The site on this cytochrome b5 from a Sphingobacteriaceae bacterium posed a problem of mixed chemistry. Aromatic and aliphatic side chains lay among histidines and charged groups, so a binder had to cover nonpolar surface without stranding polar atoms away from water.

Target sequence: MSEVTLPKFSKNQLALRNGQDKPEIWVAYLGKIYDVTESRLWLNGKHYQHWAGQDLTEELAEAPHTDTVFSRLKLVGILS

Starting binder, a 112-residue nanobody: EVQLVESGGGLVQAGGSLRLSCVASGIIEDLDFVAWYRQPPGNERDWVATIILGLVDYADSVKGRFTVSRDNAKNTLYLQMNSLEPEDTATYYCWDFFGKIWGQGTLVTVSS

Co-folded model of the target and the binder:
């Protein structure tokens, strides 16, 4: 996907991608939205409702090297 | 009630190996957004690794020597530490970014 014209999504549209309302699991971080649906392999049936479909910027504010890890996730849009 | 418990520390000679464990309890705190830190005696806590949904980034000082893995059936995160050096001596902690809690820590002492 080209980063020149990434699609924009509202917080409500993000929230639907929680793996239950819609099959995708998305998270936002620093204004960018990432598709983490394939993380189900890591989750192996564990609960993910406390973070799926949410903007995690504040929760991860003190997490070191989070940008490096997020650069390896699939970018799907911009939170607006 | 959510708890993080580290274990596996001990005394090891330089060049040796140890595997640390971090066990989460509770319904929601399950090691998806966590970090390993260490606190050398008399010093500030240092970052070791960040784990986000199975992807890991390591501090330069431990890259190639330390590896994170997990056993979801046991809700356990592991830190495999190889080629240990005296500078790795510290109390090691896991930290959950959502619960904002530390474990009690496990002491690793690397002798020369």

Every structure and every effect on binding described here came from a prediction model, so they are presumably sensible estimates, but none was measured. Numbering runs sequentially along each chain and follows no antibody scheme. Each mutant was built on the baseline, the best design up to that point, and compared with it.

## Mutant 1: F33T + I51V

In the binder's CDR1, F33 lay against target W51, L56 and L60, while I51 in CDR2 rested on target W42. These replacements loosened the predicted grip. T33 retained only L60, and V51 scarcely reached W42. Both side chains had shrunk, so lost nonpolar contact was the likely cause, though the blame could not be divided.

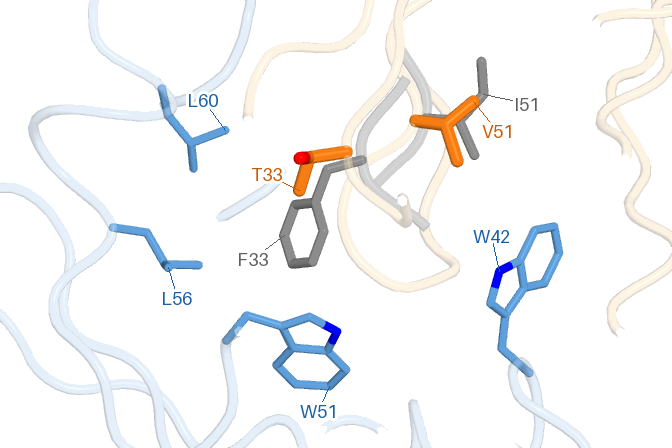
F33T + I51V near target W42, W51, L56 and L60, with old side chains gray, new ones orange and target residues blue. Only one of the repeated predictions is pictured each time, with dashes for its possible hydrogen bonds; a bond that most other predictions lack is treated as absent in the text.

## Mutant 2: L53F

Binder L53, in CDR2, touched target V36, S39 and W51. With phenylalanine there, predicted recognition of the target was intact, and the baseline stayed. The ring added target V27, F70 and L73, but binder D32 and R70 lost their hydrogen bonds to target W42, which may have offset the gain.

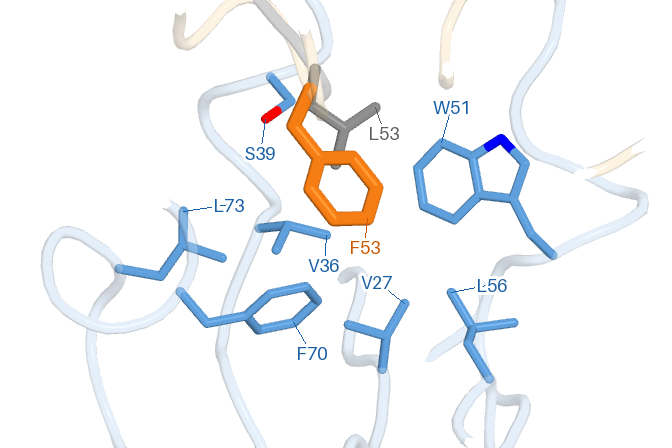
L53F among target V27, V36, S39, W51, L56, F70 and L73.

## Mutant 3: D32T + L53R

Binder D32, in CDR1, hydrogen-bonded to target W42, and L53 sat against target V36, S39 and W51. The binder bearing both replacements was predicted to engage the target far less tightly than the baseline. No reliable pose emerged. Burying arginine's charge in a largely nonpolar pocket was a plausible cause, but D32T may have contributed.

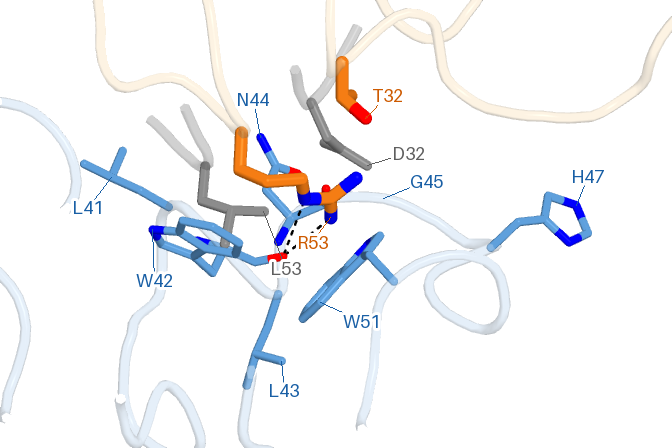
D32T + L53R with target L41, W42, L43, N44, H47 and W51.

## Mutant 4: I28F + T50S

Binder I28, in CDR1, had no steady partner, while T50 in CDR2 hydrogen-bonded to the backbone of target P64. The pair appeared to impair binding in the model. F28 reached target H50, but S50 held no consistent contact and binder Y37 left P64. The new aromatic contact apparently did not repay such losses.

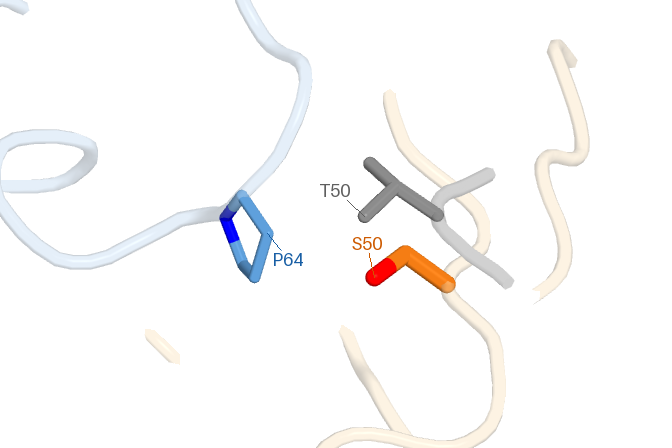
T50S beside target P64.

## Mutant 5: L53S

This replacement put serine in place of the leucine that met target V36, S39 and W51. The bottom line was poorer predicted binding. S53 hydrogen-bonded to S39 but gave up the leucine's packing. Since phenylalanine had been tolerated, the pocket seemed to value nonpolar bulk above an extra hydrogen bond.

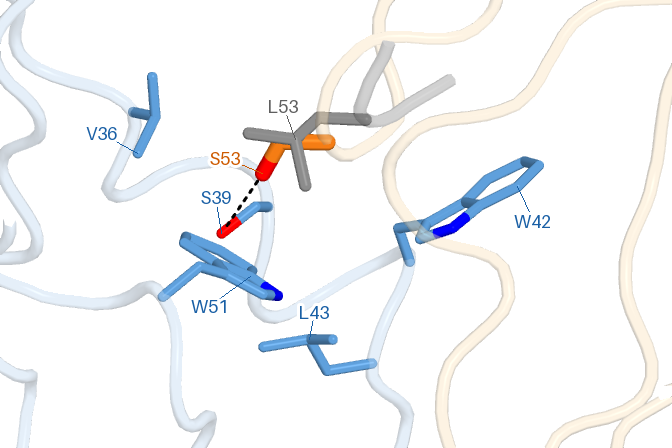
L53S with target V36, S39, W42, L43 and W51.

## Mutant 6: G54V

Binder G54, in CDR2, only grazed target W42. Valine kept the modelled grip about as it was, and was not retained. V54 settled against W42 while binder R70 lost hold of it, suggesting that one contact had simply displaced another.

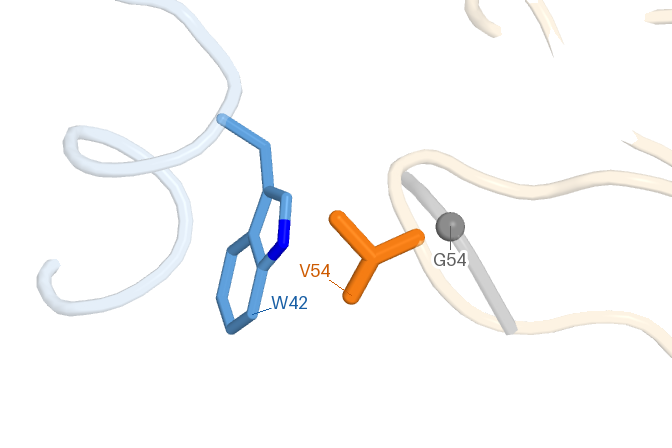
G54V beside target W42.

## Mutant 7: L31I + L55Q

Binder L31, in CDR1, brushed target W42, and L55 in CDR2 lay on target V69, R72 and L73. Predicted recognition was essentially unchanged, so the baseline stood. I31 remained marginal and Q55 kept only L73. New contacts from binder A35 to target P64 and binder T50 to target V69 may have compensated.

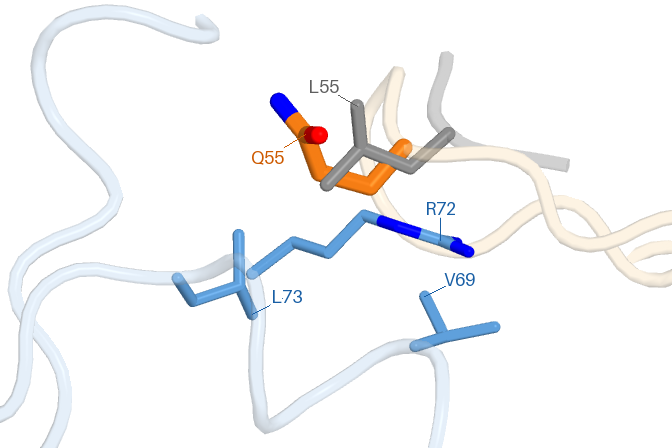
L55Q with target V69, R72 and L73.

## Mutant 8: D32V + D57S

Binder D32 hydrogen-bonded to target W42, and D57 in CDR2 leaned on target T68. This mutant was expected to engage the target about as tightly as the baseline, and was set aside. V32 lay against target W42 and L43, while S57 made only glancing contacts. Neither carboxylate seemed essential, which cast further suspicion on the arginine in mutant 3.

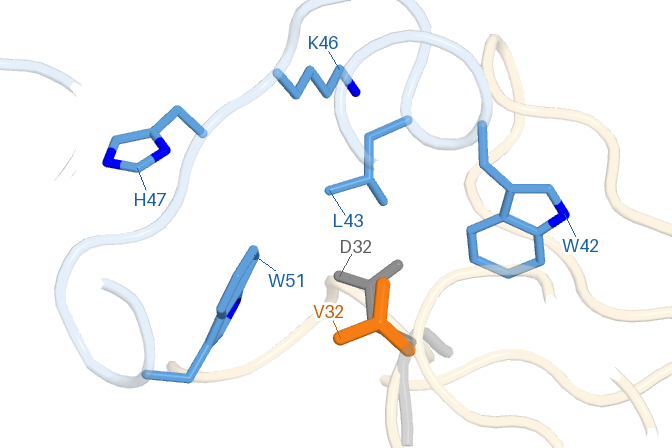
D32V with target W42, L43, K46, H47 and W51.

## Mutant 9: I52L + L53F

Binder I52, in CDR2, touched target T66, V69 and F70, next to L53 on target V36, S39 and W51. The pair appeared to improve computed binding and became the baseline. L52 kept its predecessor's partners and added target L60, while F53 spanned target V27, V36, W51, L56, F70 and L73.

L53F alone had been neutral, so the gain needed I52L, either by itself or in cooperation with the ring. Leucine branches farther from the backbone than isoleucine, which may have let the two neighbors fill the pocket more snugly.

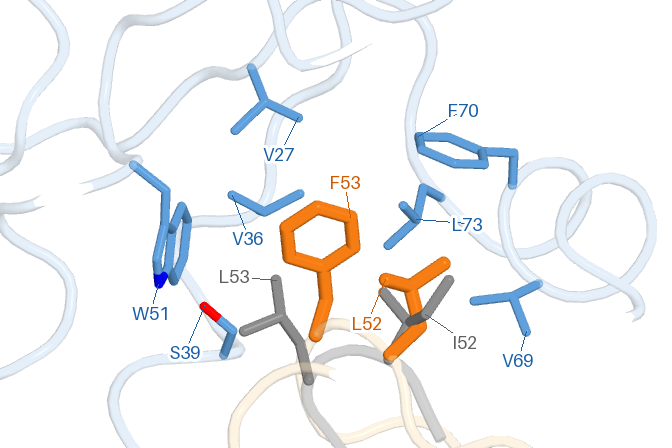
I52L + L53F among target V27, V36, S39, W51, V69, F70 and L73.

## Mutant 10: V56L + W95Y

Binder V56, in CDR2, made a backbone hydrogen bond to target R72, and W95 in CDR3 lay on target E62 and P64. On balance, predicted binding was poorer. L56 preserved the backbone bond, but Y95 hardly met E62, and binder F97, F98 and K100 each lost a contact. The smaller ring may have unsettled CDR3, although it was not tested alone.

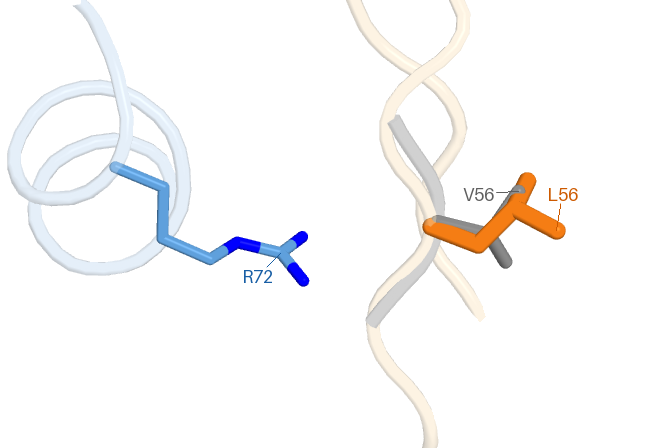
V56L beside target R72.

## Mutant 11: D57Q

In this baseline, binder D57 only skirted target H65, T68, V69 and R72. Glutamine left the predicted grip much as it was, and was not kept. Q57 rested on T68 and hydrogen-bonded to R72. Such a bond probably earned little because water could satisfy both partners equally well.

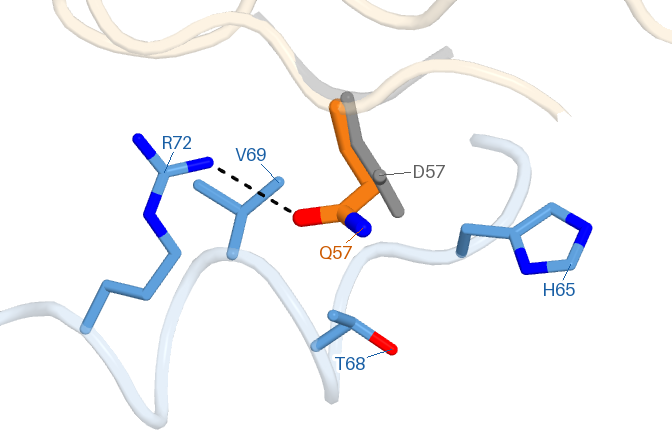
D57Q with target H65, T68, V69 and R72.

## Mutant 12: L55I + D57V

Binder L55 covered target V69, R72 and L73, while D57 hovered near target H65, T68, V69 and R72. In this variant, modelled recognition was better, and both replacements were carried forward. I55 kept the same partners, and V57 settled on T68. Both new residues were nonpolar and beta-branched, which may have steadied this stretch of CDR2 against the target helix, but neither could be credited separately.

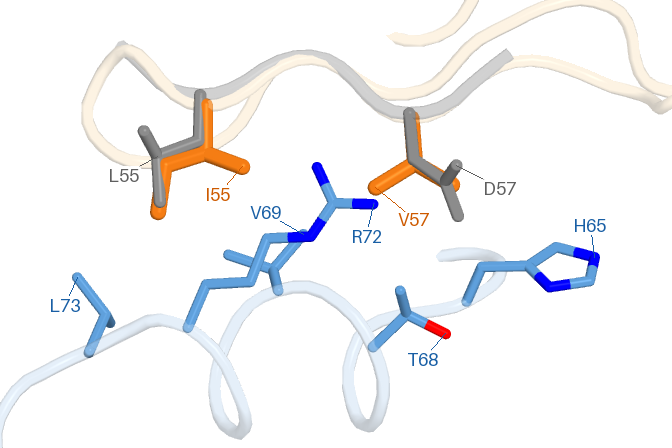
L55I + D57V along target H65, T68, V69, R72 and L73.

## Mutant 13: L31S + T50P

Binder L31 lightly touched target W42, and T50 hydrogen-bonded to the backbone of target P64. The binder bearing these replacements was predicted to hold the target less tightly than the baseline. S31 stayed marginal. P50 met P64 without the hydrogen bond, and binder A35 and Y37 lost contact with P64. Proline may have distorted the local backbone, though a cost from L31S could not be excluded.

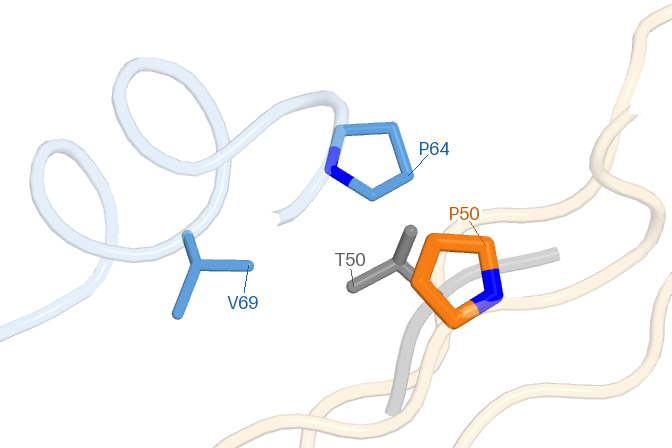
T50P with target P64 and V69.

## Mutant 14: F97V

Binder F97, in CDR3, rested on target L60 and A63. Valine appeared to improve binding in the model and entered the baseline. V97 kept both partners, while binder F53 reached target L60 and binder F98 reached target L56. The phenyl ring had perhaps been bulkier than needed, and trimming it may have let other side chains seat better.

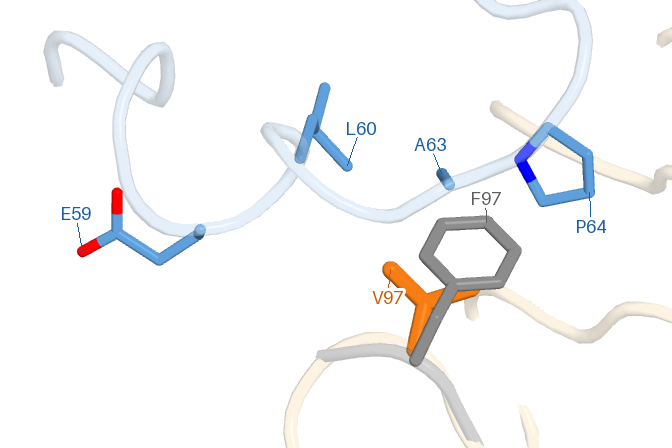
F97V with target E59, L60, A63 and P64.

## Mutant 15: I55M + V56D

Binder I55 lay on target V69, R72 and L73, and the backbone of V56 bonded to R72. The net result was poorer predicted binding. M55 and D56 preserved all these interactions, so the contacts did not explain the decline. Losing two beta-branched residues might have made the segment more flexible.

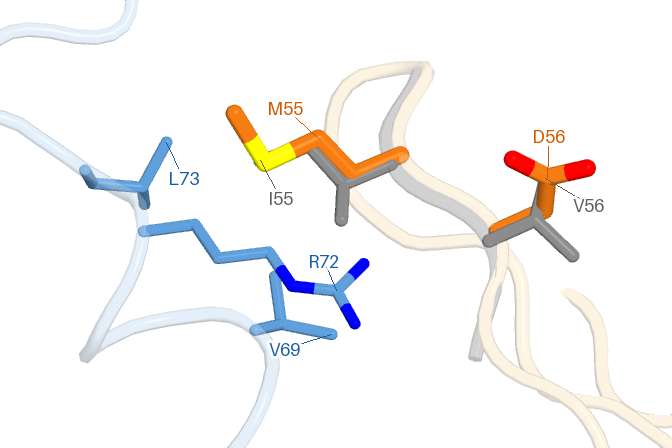
I55M + V56D with target V69, R72 and L73.

## Mutant 16: E29L

Binder E29, in CDR1, had no consistent contact with the target. Leucine kept the computed grip as it was, and the baseline remained. L29 found no partner either, presumably because the position lay outside the interface.

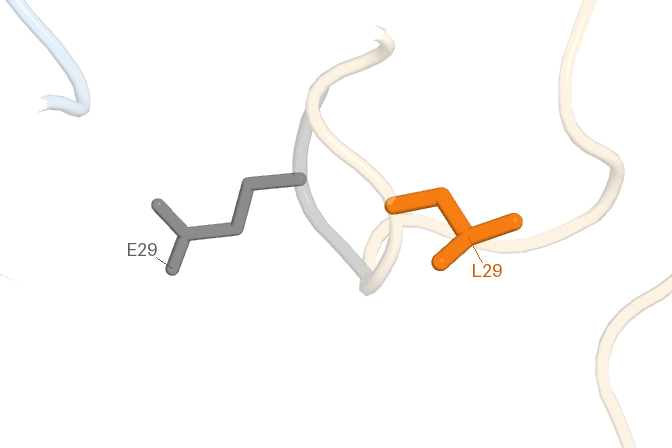
E29L, with the old binder overlaid on the new pose and no target residue near enough to draw.

## Mutant 17: T50L + F98S

Binder T50 hydrogen-bonded to the backbone of target P64, and F98 in CDR3 covered target H50, W51, L56 and E59. Predicted recognition was intact, and the pair was not adopted. L50 lay against target P64 and T66, while S98 hydrogen-bonded to E59 and binder F33 gained target E59 and L60. These gains may have balanced the loss of the ring. Neither F98 nor the T50 hydrogen bond seemed indispensable.

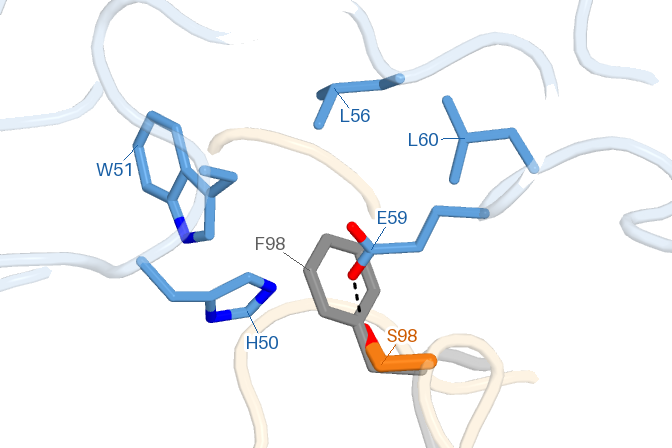
F98S with target H50, W51, L56, E59 and L60.

## Mutant 18: F33I + W95K

Binder F33 pressed on target W51, and W95 on target E62. This mutant was predicted to engage the target far less tightly than the baseline. I33 only brushed target W51 and L60, and K95 formed no steady contact despite the nearby glutamate. Together with mutants 1 and 10, this suggested that large aromatic rings mattered here, although neither position was ever changed alone.

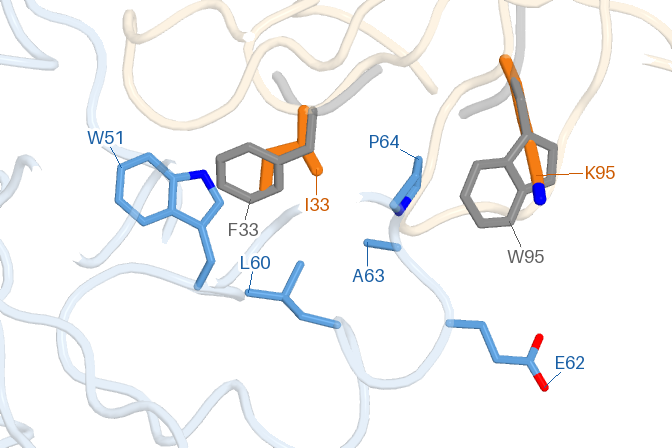
F33I + W95K with target W51, L60, E62, A63 and P64.

## Mutant 19: D30T + G54W

Binder D30, in CDR1, touched and hydrogen-bonded to target H47, while G54 grazed target W42. The pair appeared to have little effect on predicted binding and was not kept. W54 spread over target V36, E38, S39, W42 and L73 and hydrogen-bonded to E38, but T30 lost H47 and binder L77 left W42. As with G54V, added bulk seemed to trade contacts without a net gain.

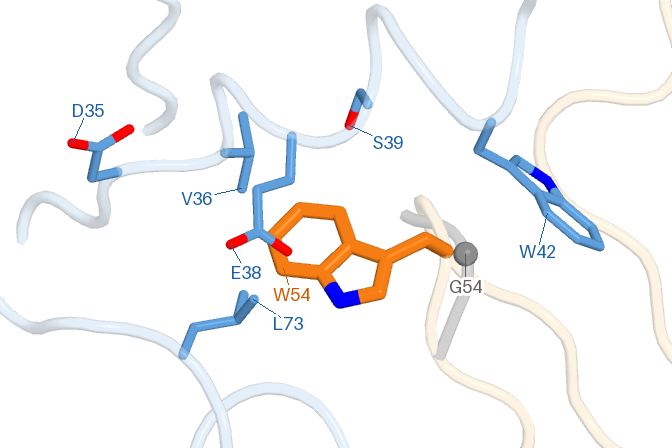
G54W with target D35, V36, E38, S39, W42 and L73.

## What the predictions favored

The best design was mutant 14, carrying I52L + L53F + L55I + D57V + F97V. It was predicted to bind far better than the starting nanobody, with a confidently modelled interface.

Final sequence: EVQLVESGGGLVQAGGSLRLSCVASGIIEDLDFVAWYRQPPGNERDWVATILFGIVVYADSVKGRFTVSRDNAKNTLYLQMNSLEPEDTATYYCWDVFGKIWGQGTLVTVSS

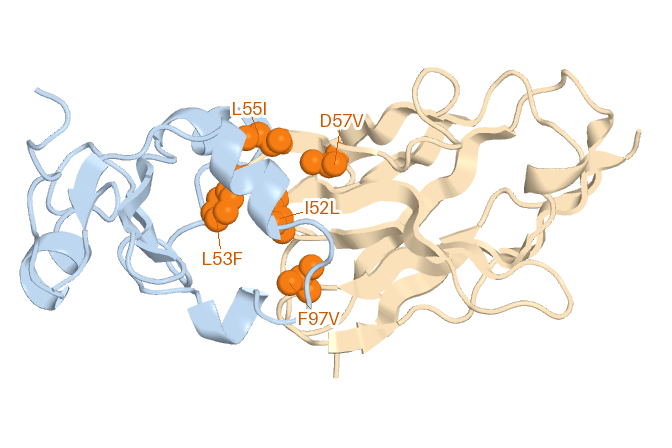
The whole final complex, with the target pale blue, the binder pale orange and side chains that differ from the start as orange spheres.

The predictions favored a nonpolar CDR2 at the heart of the interface. Binder position 53 needed a large hydrophobic side chain for the pocket lined by target V27, V36, W51, L56, F70 and L73, and phenylalanine did best when paired with leucine at 52. The beta-branched run of binder I55, V56 and V57 suited the target surface at T68, V69, R72 and L73.

Around this core, the model favored keeping binder F33 on target W51 and binder W95 on target E62, with a compact valine at binder 97 against target L60 and A63. Binder I51, R70, N72 and L77 held target W42, while binder W47 and T50 met target P64.

The clearest thing to avoid was a small polar residue at binder 53. Arginine there, loss of the rings at 33 or 95, serine or proline at 50, and departures from valine at 56 were also suspect, though each was seen only alongside another replacement. Extra bulk at 54, a hydrogen bond from 57 and a hydrophobic residue at 29 brought no predicted benefit. Overall, the model seemed to reward well-fitted nonpolar side chains more than sheer size or added polar contacts.